# Side-chain swaps in a nanobody modelled against a bacterial addiction module toxin

The starting design was a 119-residue nanobody (VHH), modelled with all three CDR loops against a helical face of a bacterial addiction module toxin. All structures here were computed, and every effect on binding is a judgement from a prediction model's assessment of the interface, not a measurement. Residues are numbered sequentially along each chain, not by an antibody scheme.

Target sequence: MYQVKFTSAFKKSYKRIKKRGLEMALLDEVIEKLRLGQTLEEKYRDHELKGNFVGFRECHIKPDWLLIYLIEDDILTLTLADTGSHADLFKM

Starting nanobody: QVKLEESGGGLVQAGRSLRLSCAASEHTLNRYHMGWFRQAPGKERESVAVILSGSGDTSYADSVKGRFTISRDNAKKTLYLQMNSLKPEDTAVYYCAAYSVLLLGGASWGQGTQVTVSS

Predicted starting complex, target first:
């Protein structure tokens, strides 16, 4: 079980995707699975990020809906770093 | 708001079983994550079992895996905790909760039901 933390970036992105009418319950369930330490199903395509984002992970709530997060097992903390489409997160 | 009321607690001998019930005030059991939490004297409240709103996937504390089972009946608006092979260490006040990570300012809690397991 992890303590959940939210970054300022995540909070801003959350408000944006909520206004778009995306199904927030899908995001909430994935976050709770991560908080409980469950392995995400293959459809979420969960993987590590590299380079400047070492330690962070990315998973897909939907094909073009991403969640960026960090797990720190030594302090039992799940940090929600950002969320949104590829365009939102990478200006594409 | 979801109102929650626990029942089914009591005094039981170790090795026996007990079933807790949590009545919800509305048809929203599958809109929120639901769970059972417990607090023993002098200890902090801890998670016992949870059931996820969408998938219905469950998760258990290591100390109760294989002995406790969480379930829900949406038609009856009731969450259950089946507690088998009870141990004195299971003695606590048991609370029902409804929550979400993102959508609630906090959890909705029941008033609690005492479970006491004697050796």
């Amino acid at each position: 079980m992890y303590q959940v933390k939210f970054t300022s970036a995540f909070k801003k992105s959350y408000k944006r995707i909520k206004k778009r009418g995306l199904e927030m319950a899908l995001l909430d369930e994935v976050i709770e699975k991560l908080r409980l330490g469950q392995t995400l199903e293959e459809k979420y395509r969960d993987h590590e990020l590299k380079g400047n984002f070492v330690g962070f992970r990315e998973c897909h709530i939907k094909p073009d809906w991403l969640l960026i997060y960090l797990i720190e097992d030594d302090i039992l903390t799940l940090t929600l770093a950002d969320t949104g489409s590829h365009a939102d997160l990478f200006k594409m | 708001q979801v109102k929650l009321e626990e029942s089914g607690g009591g005094l039981v001998q170790a090795g026996r079983s007990l079933r807790l019930s949590c009545a919800a005030s509305e048809h929203t059991l599958n809109r929120y994550h639901m769970g059972w939490f417990r607090q023993a004297p002098g200890k902090e409240r801890e998670s016992v079992a949870v059931i996820l709103s969408g998938s219905g996937d469950t998760s258990y504390a290591d100390s109760v895996k294989g002995r406790f089972t969480i379930s829900r009946d949406n038609a009856k608006k009731t969450l259950y905790l089946q507690m088998n092979s009870l141990k004195p260490e299971d003695t606590a006040v048991y609370y029902c909760a409804a929550y979400s990570v993102l959508l609630l300012g906090g959890a909705s809690w029941g008033q609690g039901t005492q479970v006491t397991v004697s050796s």

The nanobody lay across the target helix carrying D28, E29, E32 and K33. In CDR1, H33 hydrogen-bonded to target D28 and rested against E32. In CDR2, V50 touched target L36, L52 lay against E32 and K33, S55 hydrogen-bonded to E29, and D57 formed a salt bridge with K33. In CDR3, Y99 hydrogen-bonded to target E32, V101 met V4, I31 and E32, and L102 sat among F10, Y14, L27, D28 and I31. The backbones of V101 and L102 also hydrogen-bonded to target D28. This design was the first running best, and each swap below refers to a nanobody residue.

Variant 1. S55->D left predicted binding essentially unchanged. The CDR2 serine had hydrogen-bonded to target E29 through both backbone and side chain. Aspartate kept the backbone bond and gained a salt bridge with target K33, but brought its negative charge close to E29 and E41. Attraction and repulsion may have cancelled, and the swap was not kept.

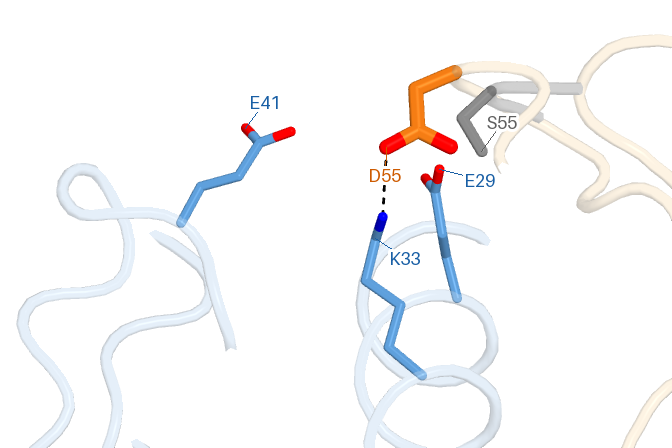
S55->D beside target E29, K33 and E41, with the old side chain in gray, the new one in orange and target residues in blue. Dashes in these pictures mark polar contacts in a single prediction; the discussion ignores those that don't recur across predictions.

Variant 2. V101->H + L102->I was predicted to bind far worse. The original CDR3 pair had covered a largely hydrophobic target patch including V4, F10, Y14 and I31, whereas the variant could not be placed reliably. Histidine is larger and more polar than valine, and isoleucine branches closer to the backbone than leucine, so either could have spoiled the fit.

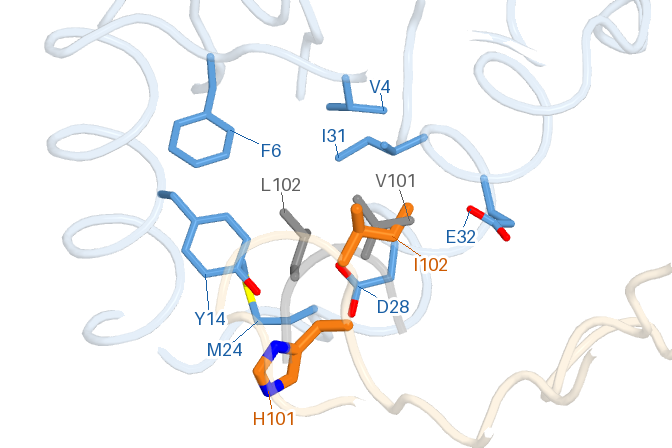
V101->H + L102->I with target V4, F6, Y14, M24, D28, I31 and E32.

Variant 3. S53->W came out about level with the running best in the prediction. This CDR2 serine had no consistent contact with the target, and tryptophan reached A25. The position evidently had room for a large side chain, but touching one small alanine seemed to add little. Serine was retained.

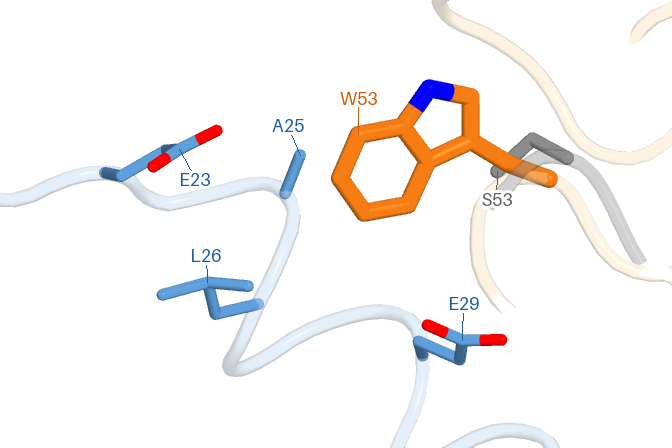
S53->W near target E23, A25, L26 and E29.

Variant 4. With L102->N, predicted affinity was much lower. The leucine had nestled among target F10, Y14, L27 and I31, and with asparagine the model found no dependable binding position. A polar amide would probably give up its bonds to water there without finding good replacements.

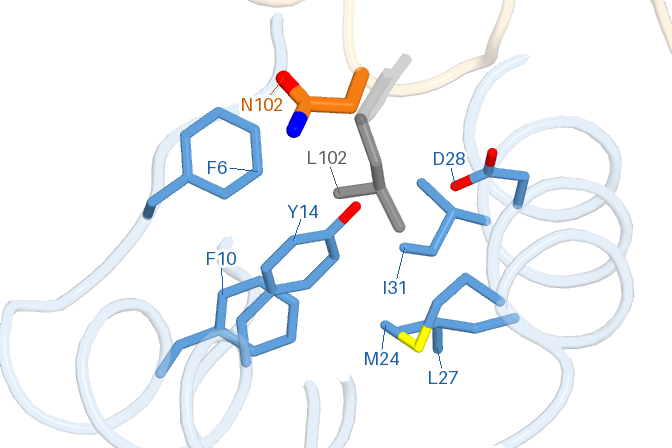
L102->N with target F6, F10, Y14, M24, L27, D28 and I31.

Variant 5. The predicted effect of H33->Y was strongly negative. The CDR1 histidine had hydrogen-bonded to target D28 while lying against E32, and the variant's placement was uncertain. Tyrosine can also donate a hydrogen bond, but its longer side chain may not fit where the compact imidazole did.

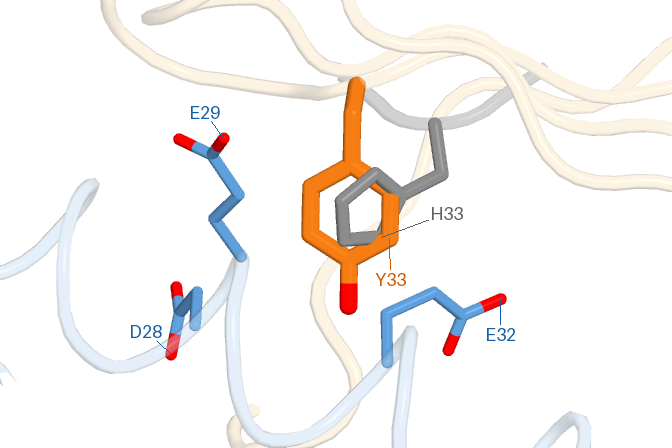
H33->Y facing target D28, E29 and E32.

Variant 6. H33->L fell far behind in the prediction, and no trustworthy complex emerged. Leucine is nearer to histidine in size but cannot supply the side-chain hydrogen bond to target D28. Together with the tyrosine result, this suggested that the acidic surface needs a side chain that is both compact and polar.

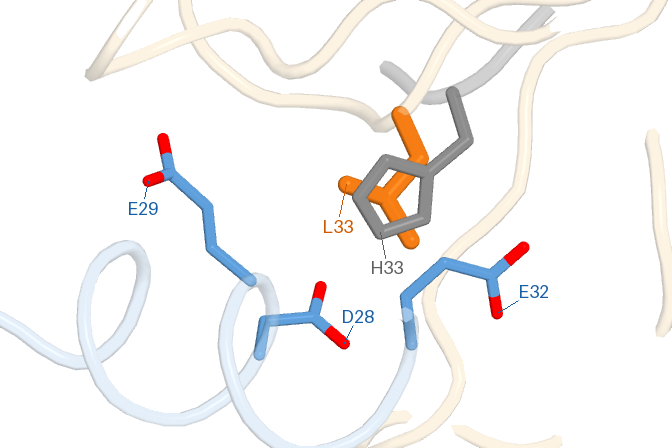
H33->L alongside target D28, E29 and E32.

Variant 7. For L52->K + Y99->F, predicted binding was much weaker, and the model did not settle on an arrangement. L52 in CDR2 had lain against target E32 and K33, so a lysine there might be repelled by K33 despite the nearby acids. Phenylalanine in CDR3 lacked the hydroxyl with which Y99 had bonded to target E32. The two effects could not be separated.

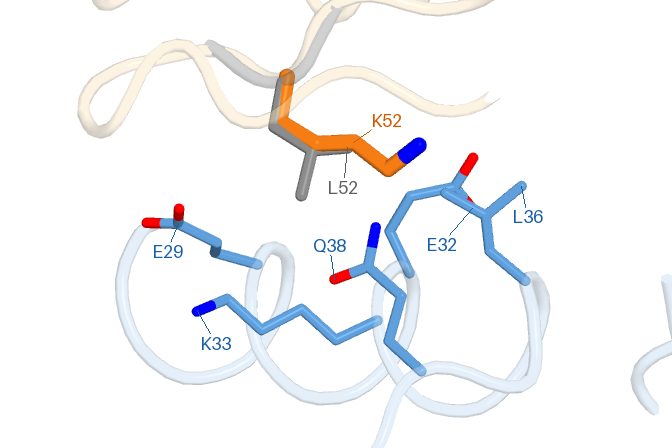
L52->K, with the variant overlaid on the earlier design's pose, near target E29, E32, K33, L36 and Q38.

Variant 8. V101->D was predicted to bind far worse. Valine had fitted against target V4, I31 and E32, and the aspartate variant had no well-defined position on the target. The likely cause was a negative charge placed against nonpolar side chains and close to the acidic D28 and E32.

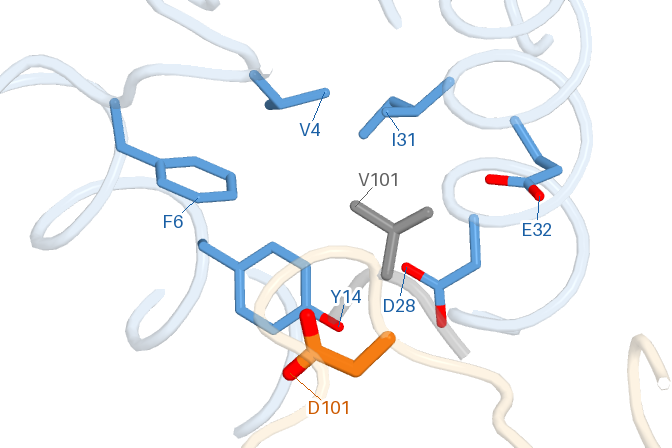
V101->D among target V4, F6, Y14, D28, I31 and E32.

Variant 9. Y99->Q gave a much lower predicted affinity. Tyrosine had both hydrogen-bonded to target E32 and lain against it, while the glutamine variant could not be docked with confidence. Glutamine can form hydrogen bonds too, so the reach and flat, rigid ring of tyrosine probably mattered.

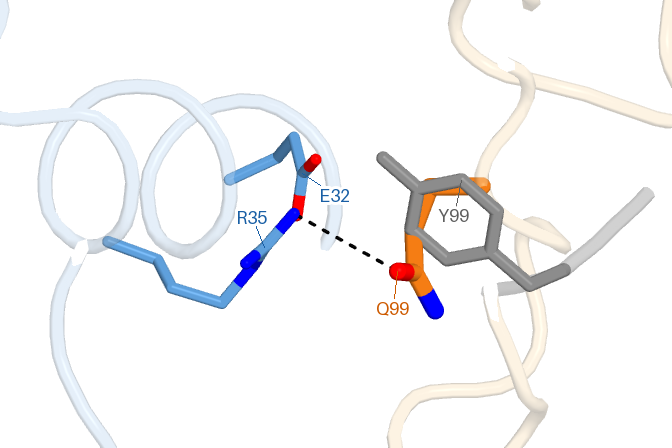
Y99->Q next to target E32 and R35.

Variant 10. L102->R came out far behind in the prediction, with no reliable model of the complex. Arginine might in principle pair with target D28, but the leucine it replaced had been surrounded mostly by nonpolar and aromatic residues. As with asparagine, that site appeared unable to accommodate a strongly polar group.

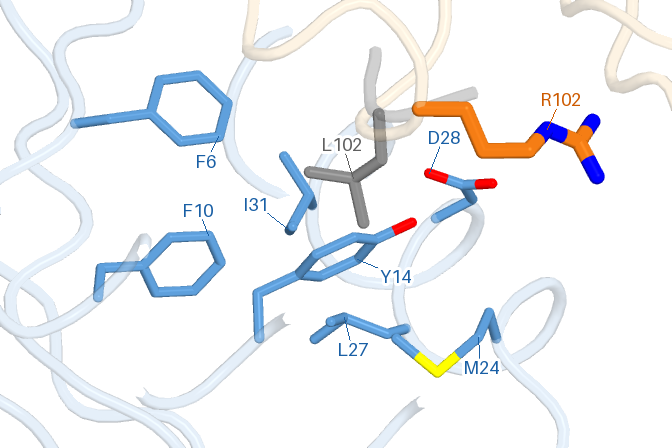
L102->R with target F6, F10, Y14, M24, L27, D28 and I31.

Variant 11. S53->R + L103->G was predicted to bind better and became the running best. Neither original residue had a persistent target contact. Arginine lay against target A25 and hydrogen-bonded to its backbone, while the CDR3 glycine made no lasting contact. The new interactions pointed to the arginine, whose charge also suits this acidic helix, but an effect of glycine on the loop could not be excluded.

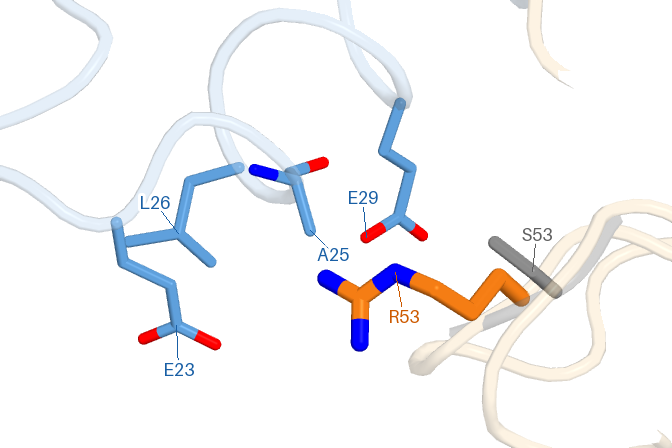
S53->R near target E23, A25, L26 and E29.

Variant 12. With G54->L, predicted binding was much stronger. The CDR2 glycine had only grazed target E29. Leucine lay against A25, L26 and E29, and its backbone hydrogen-bonded to E29, so it probably covered a partly nonpolar stretch of helix that had been left open. The swap was carried forward, and in this new running best R53 formed a salt bridge with target D28.

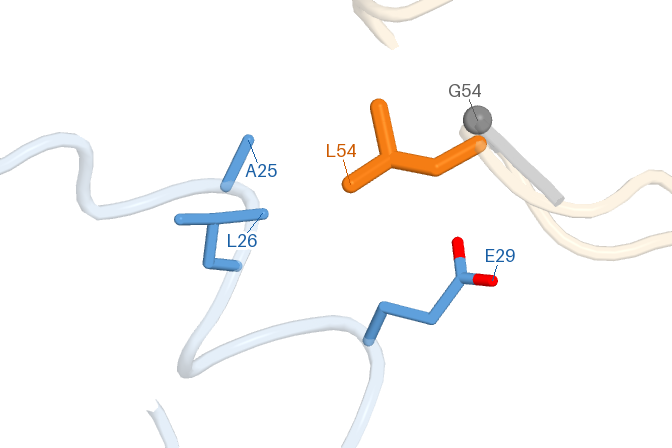
G54->L against target A25, L26 and E29.

Variant 13. The predicted effect of L52->V + R53->Y was strongly negative. The shorter valine still touched target E29 and K33 but no longer reached E32. Tyrosine stayed against target A25 and bonded to its backbone, but could not replace the salt bridge with D28. Elsewhere, nanobody H33 lost contact with target E29 and L54 with A25, while L104 gained contact with D28. The interface appeared to have shifted, and either swap could have been responsible.

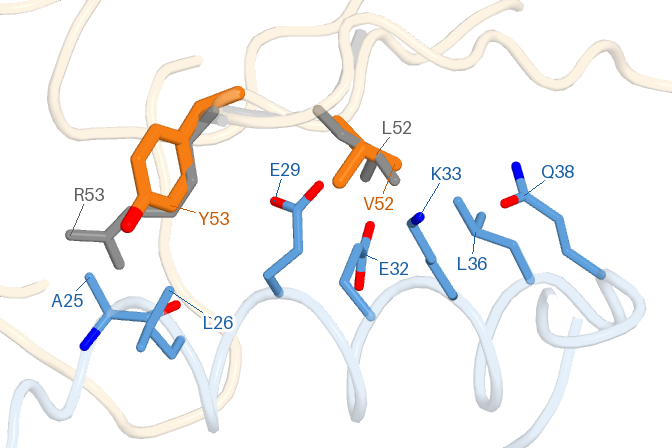
L52->V + R53->Y with target A25, L26, E29, E32, K33, L36 and Q38.

Variant 14. R53->Y + L102->V also came out far behind in the prediction. Tyrosine again touched target A25 and gave up the salt bridge with D28. Valine kept most of the leucine's contacts, which by then included target F6, but fell short of L27, and nanobody V101 gained a contact with D28. The lost charge pair and a less well filled hydrophobic site were both plausible causes, as neither swap was tested alone.

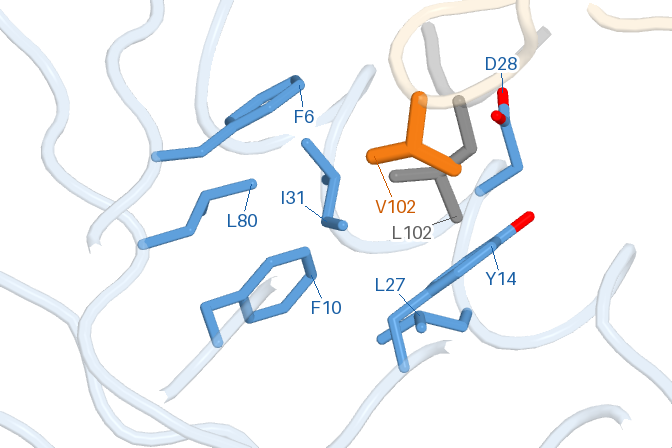
L102->V among target F6, F10, Y14, L27, D28, I31 and L80.

Variant 15. For L54->I + Y99->N, predicted affinity was much lower, and the nanobody's position became uncertain. L54 had covered target A25, L26 and E29, and Y99 had held E32. Asparagine removed the aromatic ring, as glutamine had in variant 9, which might alone account for the result. Whether position 54 tolerates isoleucine therefore remained open.

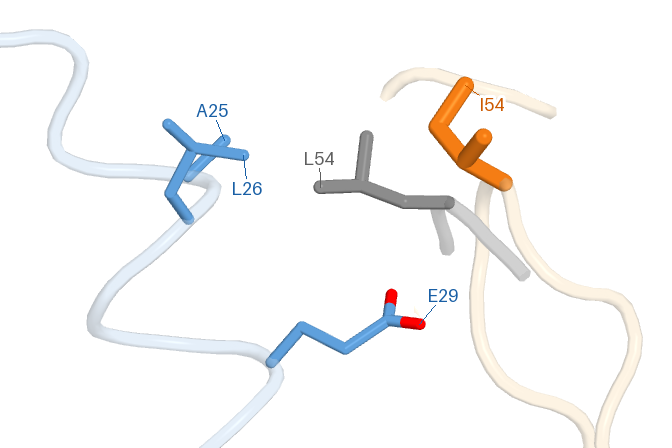
L54->I, with the variant overlaid on the earlier design's pose, beside target A25, L26 and E29.

Variant 16. G103->E + L104->P came out ahead in the prediction and became the running best. Neither CDR3 position had been in steady contact with the target. Glutamate formed a salt bridge with target K18, and proline lay against F6, which nanobody L102 no longer touched. Nanobody S100 also gained a hydrogen bond to target D28. The charge pair and a stiffer loop may both have helped, but their contributions were not isolated.

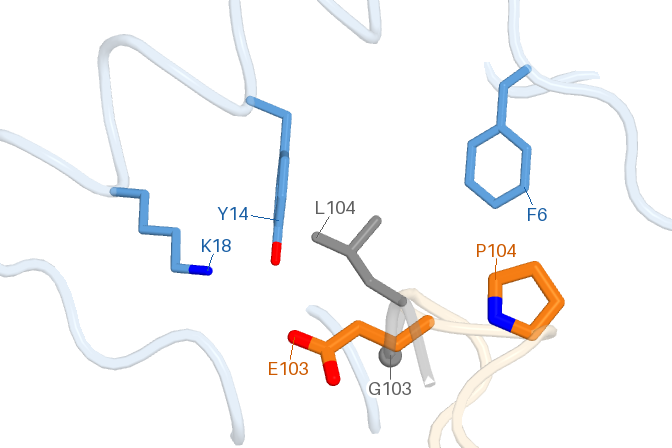
G103->E + L104->P with target F6, Y14 and K18.

Variant 16 was the best design overall. It differed from the start by S53->R + G54->L + L103->E + L104->P, was predicted to bind far better, and had a confidently modelled interface.

Final nanobody: QVKLEESGGGLVQAGRSLRLSCAASEHTLNRYHMGWFRQAPGKERESVAVILRLSGDTSYADSVKGRFTISRDNAKKTLYLQMNSLKPEDTAVYYCAAYSVLEPGGASWGQGTQVTVSS

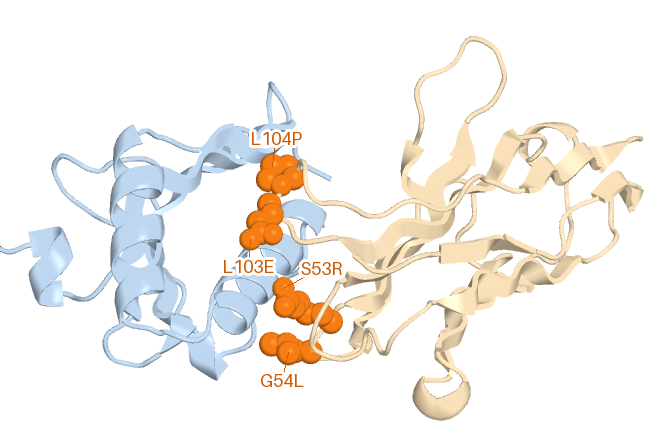
The whole final complex, with the target in pale blue, the nanobody in pale orange and the side chains that differ from the start as orange spheres.

For this target, the predictions favored keeping the central contacts and adding new ones from positions that had scarcely touched it. The centre called for nonpolar V101 and L102 against the target patch formed by V4, F10, Y14, L27 and I31, a compact hydrogen-bonding H33 at target D28, and aromatic Y99 at target E32. Nanobody L52, S55 and D57 were retained along target E29, E32 and K33. Around these, the clearest predicted gain came from leucine at 54 over target A25 and L26. Arginine at 53 near target D28, glutamate at 103 near K18 and proline at 104 against F6 were also favored, though each arrived in a paired swap. The predictions argued against charge at 101, polar or charged side chains at 102, tyrosine or leucine at 33, and an amide in place of the ring at 99. They showed no benefit from bulk alone at 53, or from a salt bridge at 55 that also brought like charges together.